Q: What is the target, and where does the antibody sit on it?

A: It is a Lactobacillaceae protein containing a ribosomal protein eL8/eL30/eS12/Gadd45 domain. The site spans helices, a short stretch of strand and the neighboring loops. Every structure and binding outcome discussed here is computed rather than measured.

Q: The target sequence is: MTIQPAQEKKILGLLGLAQRARQLTTGEELVVAGLSKKQITLVFLASDTGVNTQKKIKDKANFNHIPVVEIFTTQQLTQAIGQPRKVIGVNDPGFAKGMVSLMR

The starting antibody Fv is: VH: EVQLVESGGGLVKPGGSLRLSCAASGFTSSSQNSHWVRQTPEKRLEWVATINPSGSGTYFPDSVKGRFTISRDNAKNSLYLQMNSLRAEDTAVYYCARPGRERGVPWPGKIDVWGQGTTVTVSS VL: DIVMTQTPLSLSVTPGQPASISCKSSQRFDENELNIVLNWYLQKPGQSPQLLIYYVSDRASGVPDRFSGSGSGTDFTLKISRVEAEDVGVYYCMQIKGLTLTFGGGTKVEIK

Folding the sequences together gives this model.
Amino acid sequence: MTIQPAQEKKILGLLGLAQRARQLTTGEELVVAGLSKKQITLVFLASDTGVNTQKKIKDKANFNHIPVVEIFTTQQLTQAIGQPRKVIGVNDPGFAKGMVSLMR
Amino acid sequence: EVQLVESGGGLVKPGGSLRLSCAASGFTSSSQNSHWVRQTPEKRLEWVATINPSGSGTYFPDSVKGRFTISRDNAKNSLYLQMNSLRAEDTAVYYCARPGRERGVPWPGKIDVWGQGTTVTVSS
Amino acid sequence: DIVMTQTPLSLSVTPGQPASISCKSSQRFDENELNIVLNWYLQKPGQSPQLLIYYVSDRASGVPDRFSGSGSGTDFTLKISRVEAEDVGVYYCMQIKGLTLTFGGGTKVEIK
């Protein structure tokens, strides 16, 4: 992935806005459940996540044809949404589309 | 540059078995679903099998379930289709297909990389 | 089982004229369903399928803007604003719903 630092900052800003709008599902178990219920359009998986969680999230997201973004660390995601999370699902398609457009 | 190359096609009698291989280059094969799709002599495209990134989940249509298995060796960037109890209606060109490598977010449903195909003929 | 019905079965088009191909799914995509995988492929003579449109309306890399996709629910459309000689071949729609990939029967496009 080749994403510029300014675009990364904007994506993290959108994550913060989505959190305040209550359009995020956070945490491994809730994200897995949300993927099964087709309530998640985009997944952020911290780059420093352990191998077992990576496998579970990637397999489940790919099963549901949901993209997984792995470019941010736990620290970056925590700062963006105001709580420590390694796995974040975006529920709202509008937020997800805005984030994806910055990564294209 | 991303590429898929199928091999292992040939002529086989009904009831026989055949194993297809798909060699990938330019991918990280653990990150995406991979698929087998066949094209019949009538030019219809039919889904045959899907395997998830780890290889732990496999999926098939009823027409081949129980006769075909799909596997992957991510260390070798290879995908396999084992076909057993072959029937005349399994005659087709078999393609492997998967999402390519992108500069941005990988889209699992963007199935844009296809091999050249390998021909399987099931005939007495 | 999901059935994808593709119409017309064939088109004969004068170069520069528009073309439209319909793909109808036997199962409805819910308006709450996210990331609808509905793709369009072109298979030119002697070649493997080539992706044109993915996720209903997104053009694949290198695909000219004369190709556009749209649709919702059960009804999806591929439009070619001005058909060119290089556009000849068979067009297929494909969907992924749940665990299942389903292709339409194809539309052959020829130049007059």
């Amino acid at each position: 992935m080749t994403i510029q630092p300014a675009q990364e900052k904007k994506i993290l800003g959108l994550l913060g806005l989505a959190q305040r709008a209550r359009q995020l599902t956070t945490g491994e178990e809730l994200v897995v459940a949300g993927l099964s219920k087709k309530q998640i359009t985009l997944v952020f998986l911290a780059s420093d996540t352990g191998v077992n969680t990576q496998k579970k999230i990637k397999d489940k997201a790919n099963f549901n044809h949901i993209p997984v973004v792995e470019i941010f660390t736990t620290q970056q995601l925590t700062q963006a949404i105001g709580q420590p999370r390694k796995v974040i699902g975006v529920n709202d398609p509008g937020f997800a589309k805005g984030m994806v457009s910055l990564m294209r | 540059e991303v590429q898929l190359v199928e091999s292992g096609g040939g002529l086989v009698k009904p009831g026989g078995s055949l194993r297809l291989s798909c060699a990938a280059s330019g991918f990280t094969s653990s990150s995406q679903n991979s698929h087998w799709v066949r094209q019949t002599p009538e030019k219809r495209l039919e889904w045959v099998a899907t395997i998830n990134p780890s290889g732990s989940g496999t999926y098939f249509p009823d027409s081949v379930k129980g006769r075909f298995t799909i596997s992957r060796d991510n260390a070798k960037n290879s995908l396999y289709l084992q076909m057993n109890s072959l029937r005349a209606e399994d005659t087709a060109v078999y393609y492997c297909a998967r999402p390519g490598r992108e500069r941005g977010v990988p889209w699992p449903g963007k199935i844009d990389v296809w091999g050249q195909g390998t021909t399987v003929t099931v005939s007495s | 089982d999901i059935v994808m019905t593709q119409t017309p079965l064939s088109l004969s088009v004068t170069p520069g004229q528009p073309a439209s191909i319909s793909c109808k799914s036997s199962q409805r995509f819910d308006e709450n369903e996210l990331n609808i995988v509905l793709n369009w492929y072109l298979q030119k003579p002697g070649q493997s399928p080539q992706l044109l449109i993915y996720y209903v309306s997104d053009r694949a890399s290198g695909v000219p803007d004369r190709f556009s996709g749209s649709g919702s629910g059960t009804d999806f459309t591929l439009k070619i604003s001005r058909v060119e000689a290089e556009d000849v071949g068979v067009y297929y729609c494909m969907q992924i719903k749940g665990l299942t990939l389903t292709f339409g029967g194809g539309t052959k496009v020829e130049i007059k």

Numbering runs sequentially along each chain, not by an antibody scheme. How do the two fit together?

A: Heavy-chain CDR-H1 and CDR-H2 meet the target helix carrying D59, N62 and F63, while CDR-H3 lies across the H65 to V69 loop and reaches V100, M103 and R104. The light chain contacts target K38, T41, F63, H65, P93 and R104.

Q: The first step pairs heavy-chain P108R with light-chain Y54F. What happens?

A: P108, in CDR-H3, rests against target N62, H65, I66 and P67, while framework Y54 only grazes target R104. The variant is a far poorer predicted binder, with no reliable pose. A long, charged arginine probably fits badly in place of the compact proline, though neither mutation is tested alone.

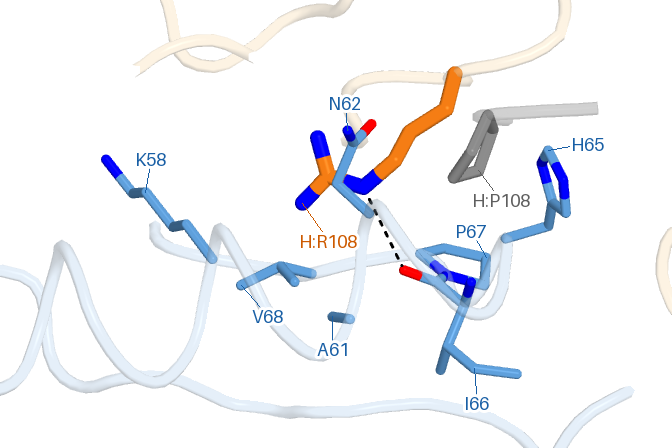
Heavy-chain P108R near target N62, H65, I66 and P67, with the old side chain gray, the new one orange and target residues blue. Dashes in these pictures mark polar contacts in a single prediction; the discussion ignores those that don't recur across predictions.

Q: What about heavy-chain G109N with light-chain V37R?

A: G109, in CDR-H3, has no stable contact, and V37, in CDR-L1, leans on target H65. Predicted binding is essentially unchanged, so the starting design stays. Both new side chains touch H65, and light-chain E33 gains a salt bridge to target K97, but light-chain N35 loses its hydrogen bond to target T41. The gains and the loss may cancel.

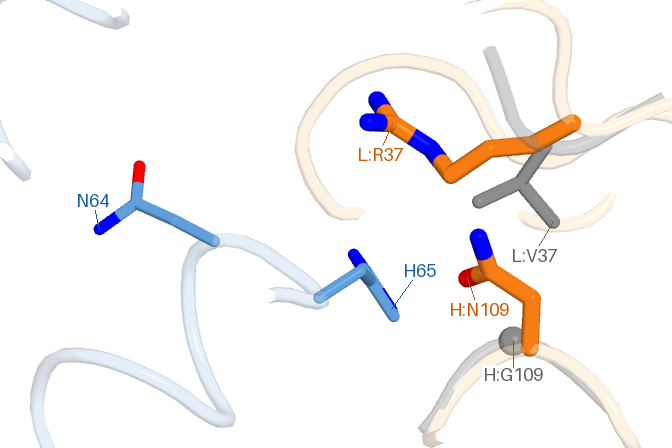
Light-chain V37R and heavy-chain G109N beside target N64 and H65.

Q: And heavy-chain S31T with Q32Y, in CDR-H1?

A: S31 hydrogen-bonds to target N62 through its backbone, and Q32 brushes the same residue. The pair scores about level with the start and is not kept. Both contacts persist, as might be expected for a backbone bond and a marginal touch. Heavy-chain R103 gains contact with target M103 and R104, without evident benefit.

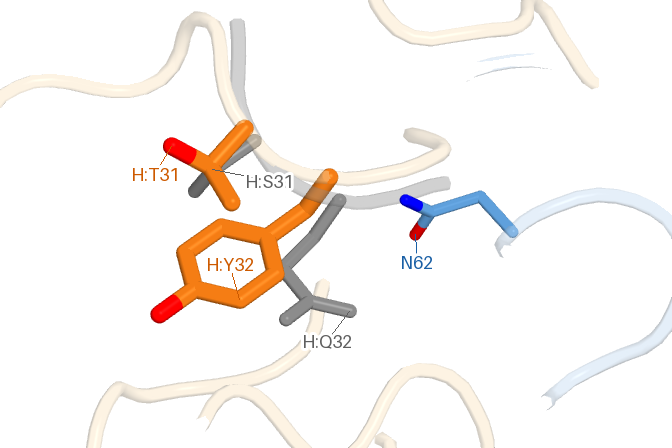
Heavy-chain S31T and Q32Y beside target N62.

Q: How do heavy-chain P53M and P108D fare?

A: P53, in CDR-H2, sits against target D59 and N62, and P108 against N62 and the H65 loop. Predicted binding is sharply reduced, and the model cannot place the antibody with confidence. Losing two prolines may loosen both binder loops, and burying an aspartate could add a cost.

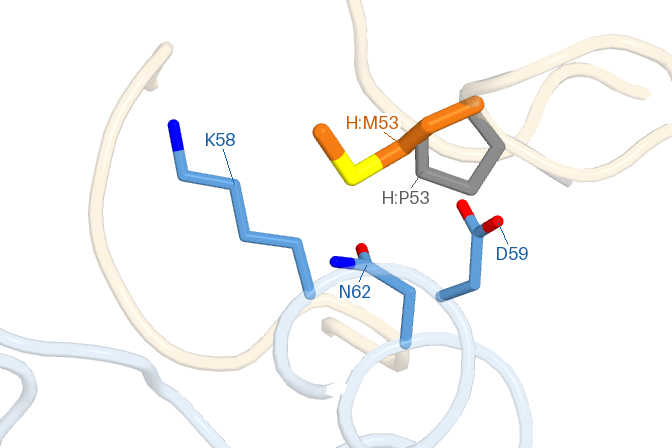
Heavy-chain P53M, overlaid on the earlier design's pose, near target K58, D59 and N62.

Q: What does heavy-chain N33H do alone?

A: N33, in CDR-H1, touches target N62 and hydrogen-bonds to its backbone. The mutant underperforms the start in silico and has no dependable pose. The bulkier ring may be unable to reproduce the amide's bonding geometry.

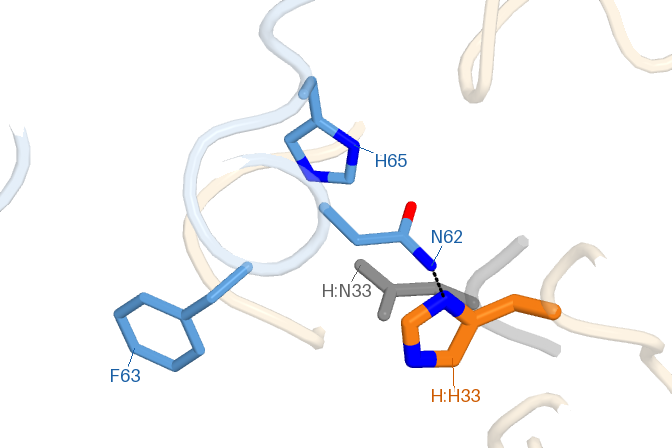
Heavy-chain N33H near target N62, F63 and H65.

Q: And heavy-chain N33G with N52G?

A: N33 makes that bond to target N62, while N52, in CDR-H2, only skims target D59. This variant scores below the start, with its placement uncertain. Glycine has no side chain to bond with, so both results at position 33 suggest the amide is useful, although N52G may contribute here.

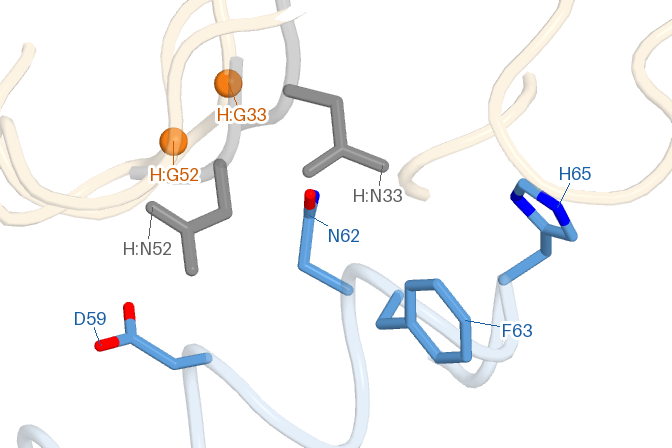
Heavy-chain N33G and N52G near target D59, N62, F63 and H65.

Q: What comes of light-chain I96S?

A: I96, in CDR-L3, presses against target H65. Predicted binding is improved, making this the best design so far. S96 hydrogen-bonds to H65, although the light-chain N35 bond to target T41 drops out. The polar histidine ring seems to prefer a small hydroxyl partner to a hydrocarbon here.

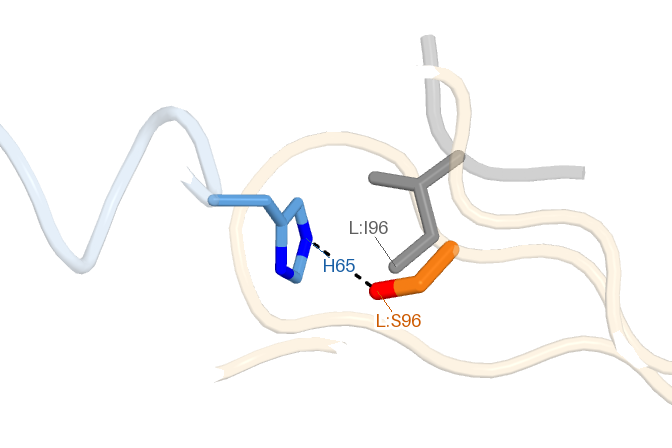
Light-chain I96S beside target H65.

Q: What does heavy-chain K110R do on that background?

A: K110, in CDR-H3, makes no lasting contact with the target. The mutant outperforms the best design so far in silico and is carried forward. R110 makes no lasting contact either, so the contacts do not explain the gain.

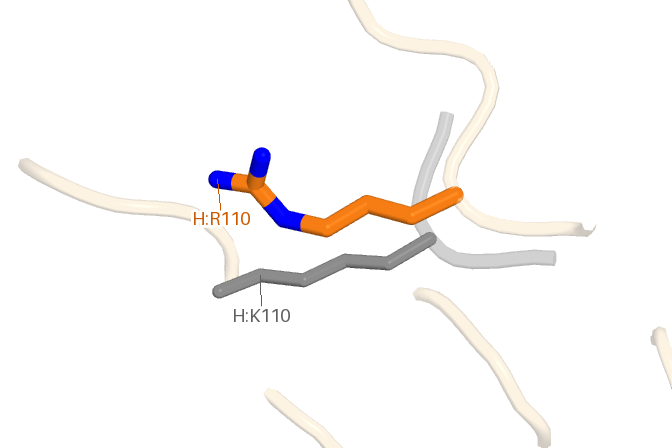
Heavy-chain K110R, with no target residue close enough to draw.

Q: The next step combines heavy-chain P53N and light-chain G98A. How does it go?

A: P53 lies against target D59 and N62, and the backbone of G98, in CDR-L3, hydrogen-bonds to target H65. The result is a better predicted binder, and both mutations are kept. N53 hydrogen-bonds to D59 and N62, and A98 touches target F63, while heavy-chain N33 stops packing against N62. The polar pairing, the methyl against the aromatic ring, or both could be responsible.

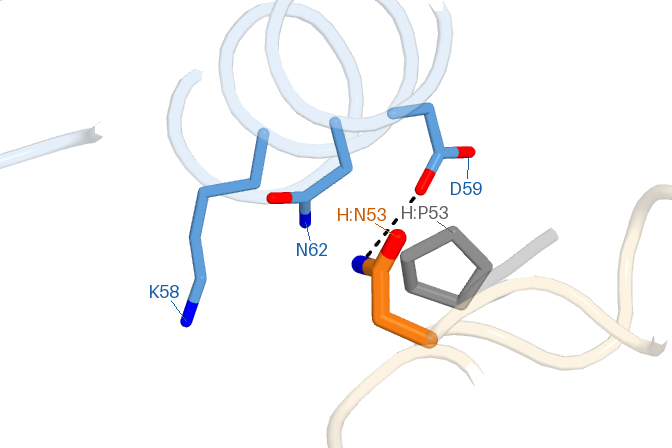
Heavy-chain P53N near target K58, D59 and N62.

Q: What about light-chain A98M?

A: A98 sits against target F63. With methionine, the design is less likely to bind, by the model, so alanine stays. M98 still touches F63 but finds no new partner, suggesting that its extra bulk and flexibility bring a cost without a return.

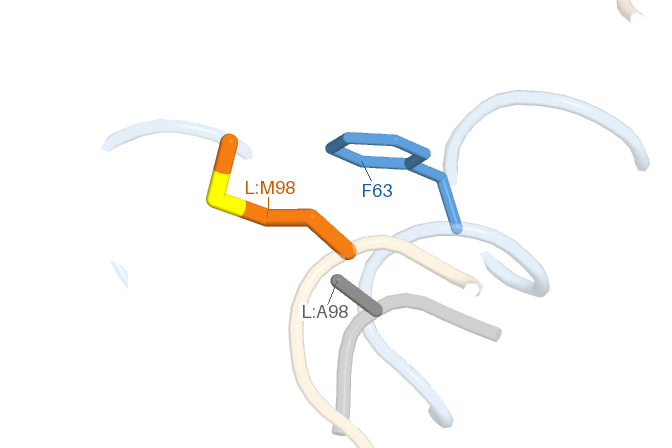
Light-chain A98M beside target F63.

Q: And heavy-chain S30G with V105E?

A: S30, in CDR-H1, has no consistent contact, while V105, in CDR-H3, rests on target M103. The pair scores far below the best design so far. Neither new residue holds a contact, and heavy-chain N53, S54 and R103 lose their respective interactions with target N62, K55 and M103. A charge facing a hydrophobic patch is the likelier cause, though it is not isolated.

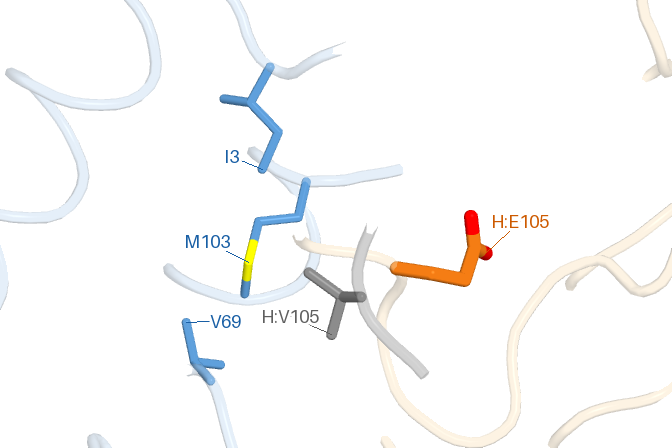
Heavy-chain V105E near target I3, V69 and M103.

Q: How about heavy-chain N53K with S54D?

A: N53 hydrogen-bonds to target D59 and N62, and its neighbor S54 bonds to D59 and touches target K55. Predicted binding is greatly reduced, and no trustworthy pose emerges. Aspartate may repel D59, while lysine may be unwelcome near target K55 and K58.

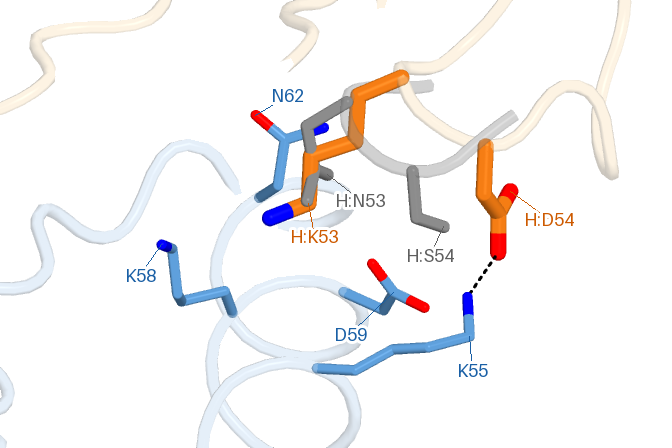
Heavy-chain N53K and S54D near target K55, K58, D59 and N62.

Q: What follows from heavy-chain W107D with light-chain Y55W?

A: W107, in CDR-H3, covers target P67, V100, M103 and R104, and Y55, in CDR-L2, also touches R104. The variant is much less likely to bind, by the model, and has no settled pose. Aspartate is probably a poor cover for that largely nonpolar surface, and the larger ring at light-chain 55 may also crowd it.

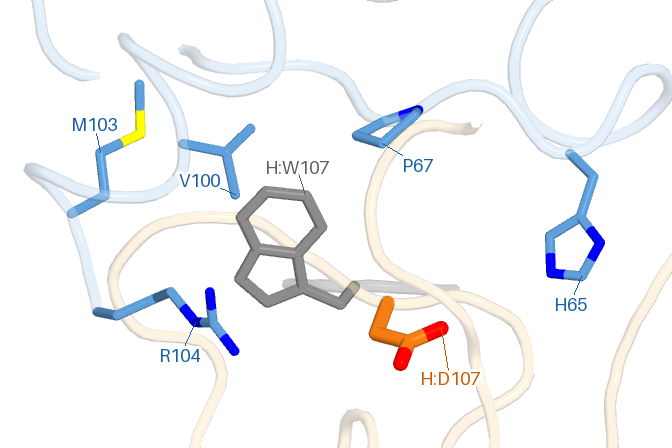
Heavy-chain W107D near target P67, V100, M103 and R104.

Q: And light-chain V37S with K97S?

A: V37 leans on target H65, which K97, in CDR-L3, hardly reaches. This pair underperforms badly in silico, leaving the pose unresolved. Serine may give H65 less nonpolar support than valine does, but the lost lysine could matter too.

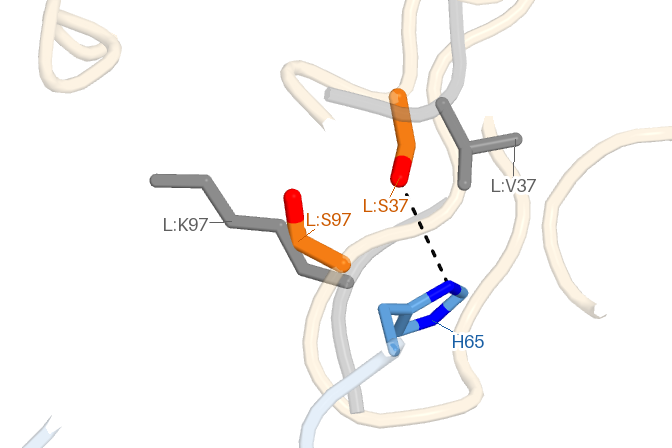
Light-chain V37S and K97S beside target H65.

Q: What does light-chain N35V do?

A: In the best design so far, N35 of CDR-L1 again hydrogen-bonds to the backbone of target T41. The mutant is a far poorer predicted binder. V35 and light-chain L34 now touch target P67. Heavy-chain N53 loses its bonds to target D59 and N62, although heavy-chain N33 gains one to N62. Valine's side chain cannot hydrogen-bond, but earlier steps tolerate losing the T41 bond, so the wider shift of the interface may be the greater problem.

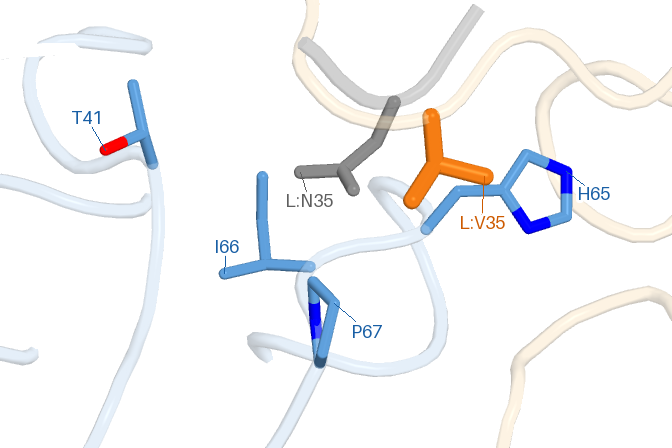
Light-chain N35V near target T41, H65, I66 and P67.

Q: What about heavy-chain N53W with W107Y?

A: N53 bonds to target D59 and N62, and W107 spans target P67, V100, M103 and R104. The pair scores above the best design so far, and both are kept. W53 lies along target K55, K58 and N62 while hydrogen-bonding to D59. Y107 retains only P67, but heavy-chain V105 picks up P67 and V100. Heavy-chain S54, S56 and R103 lose interactions with target K55, D59 and M103, respectively. Tryptophan may help by combining a broad face with a hydrogen-bond donor, though the credit cannot be divided between the mutations.

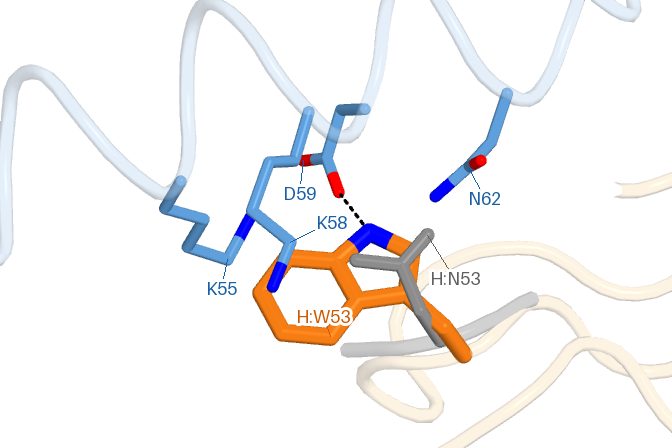
Heavy-chain N53W near target K55, K58, D59 and N62.

Q: And heavy-chain P108L with light-chain D58E?

A: P108 nestles against target N62, H65 and I66, and D58, in CDR-L2, forms a salt bridge with target R104. Predicted binding is severely reduced, with no convincing pose. Every variant replacing P108 fares this way, suggesting that its rigid ring matters, but each carries a second mutation. Here the longer glutamate could also misplace the salt bridge.

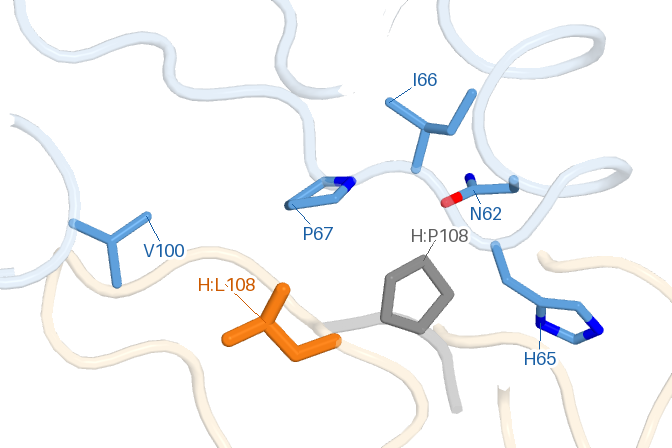
Heavy-chain P108L, overlaid on the earlier design's pose, near target N62, H65, I66 and P67.

Q: Which design comes out best overall?

A: It carries heavy-chain P53W, W107Y and K110R with light-chain I96S and G98A. It is a far better predicted binder than the start, and its interface is modelled with confidence.

Its sequence is: VH: EVQLVESGGGLVKPGGSLRLSCAASGFTSSSQNSHWVRQTPEKRLEWVATINWSGSGTYFPDSVKGRFTISRDNAKNSLYLQMNSLRAEDTAVYYCARPGRERGVPYPGRIDVWGQGTTVTVSS VL: DIVMTQTPLSLSVTPGQPASISCKSSQRFDENELNIVLNWYLQKPGQSPQLLIYYVSDRASGVPDRFSGSGSGTDFTLKISRVEAEDVGVYYCMQSKALTLTFGGGTKVEIK

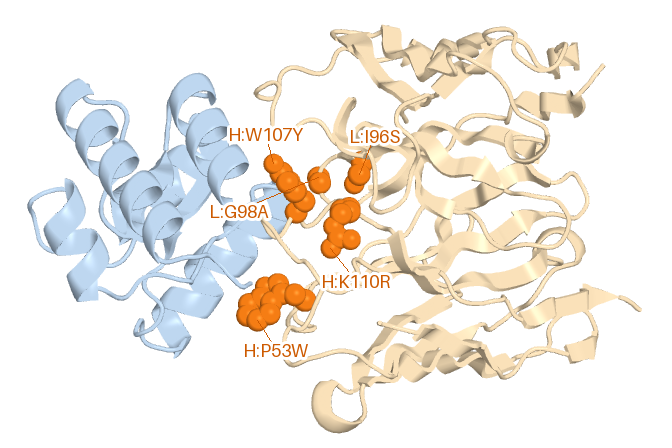
The whole final complex, with the target pale blue, the binder pale orange and side chains that differ from the start as orange spheres.

Q: So what does this target want from a binder?

A: Along the target helix from K55 to F63, the predictions favor uncharged hydrogen-bond donors facing D59, as heavy-chain W53 and S54 provide. Target F63 takes nonpolar contact from heavy-chain Y59 and light-chain L99 and A98, where alanine is preferred to methionine. Around target H65, they favor a small polar group at light-chain 96, supported by light-chain V37 and Y55 and heavy-chain P108. The target's P67, V100 and M103 patch suits a hydrophobic residue at heavy-chain 105 and an aromatic one at 107. At the edges, light-chain N35 bonds to the backbone of target T41, and acidic light-chain D30, E31, E33 and D58 pair with target K38, K97 and R104.

The predictions disfavor histidine at heavy-chain 33 and valine at light-chain 35, both in place of a hydrogen-bonding asparagine. With less certainty, because the mutations come in pairs, they also argue against replacing heavy-chain P108, shrinking light-chain V37, or putting charges at heavy-chain 53, 54, 105 and 107.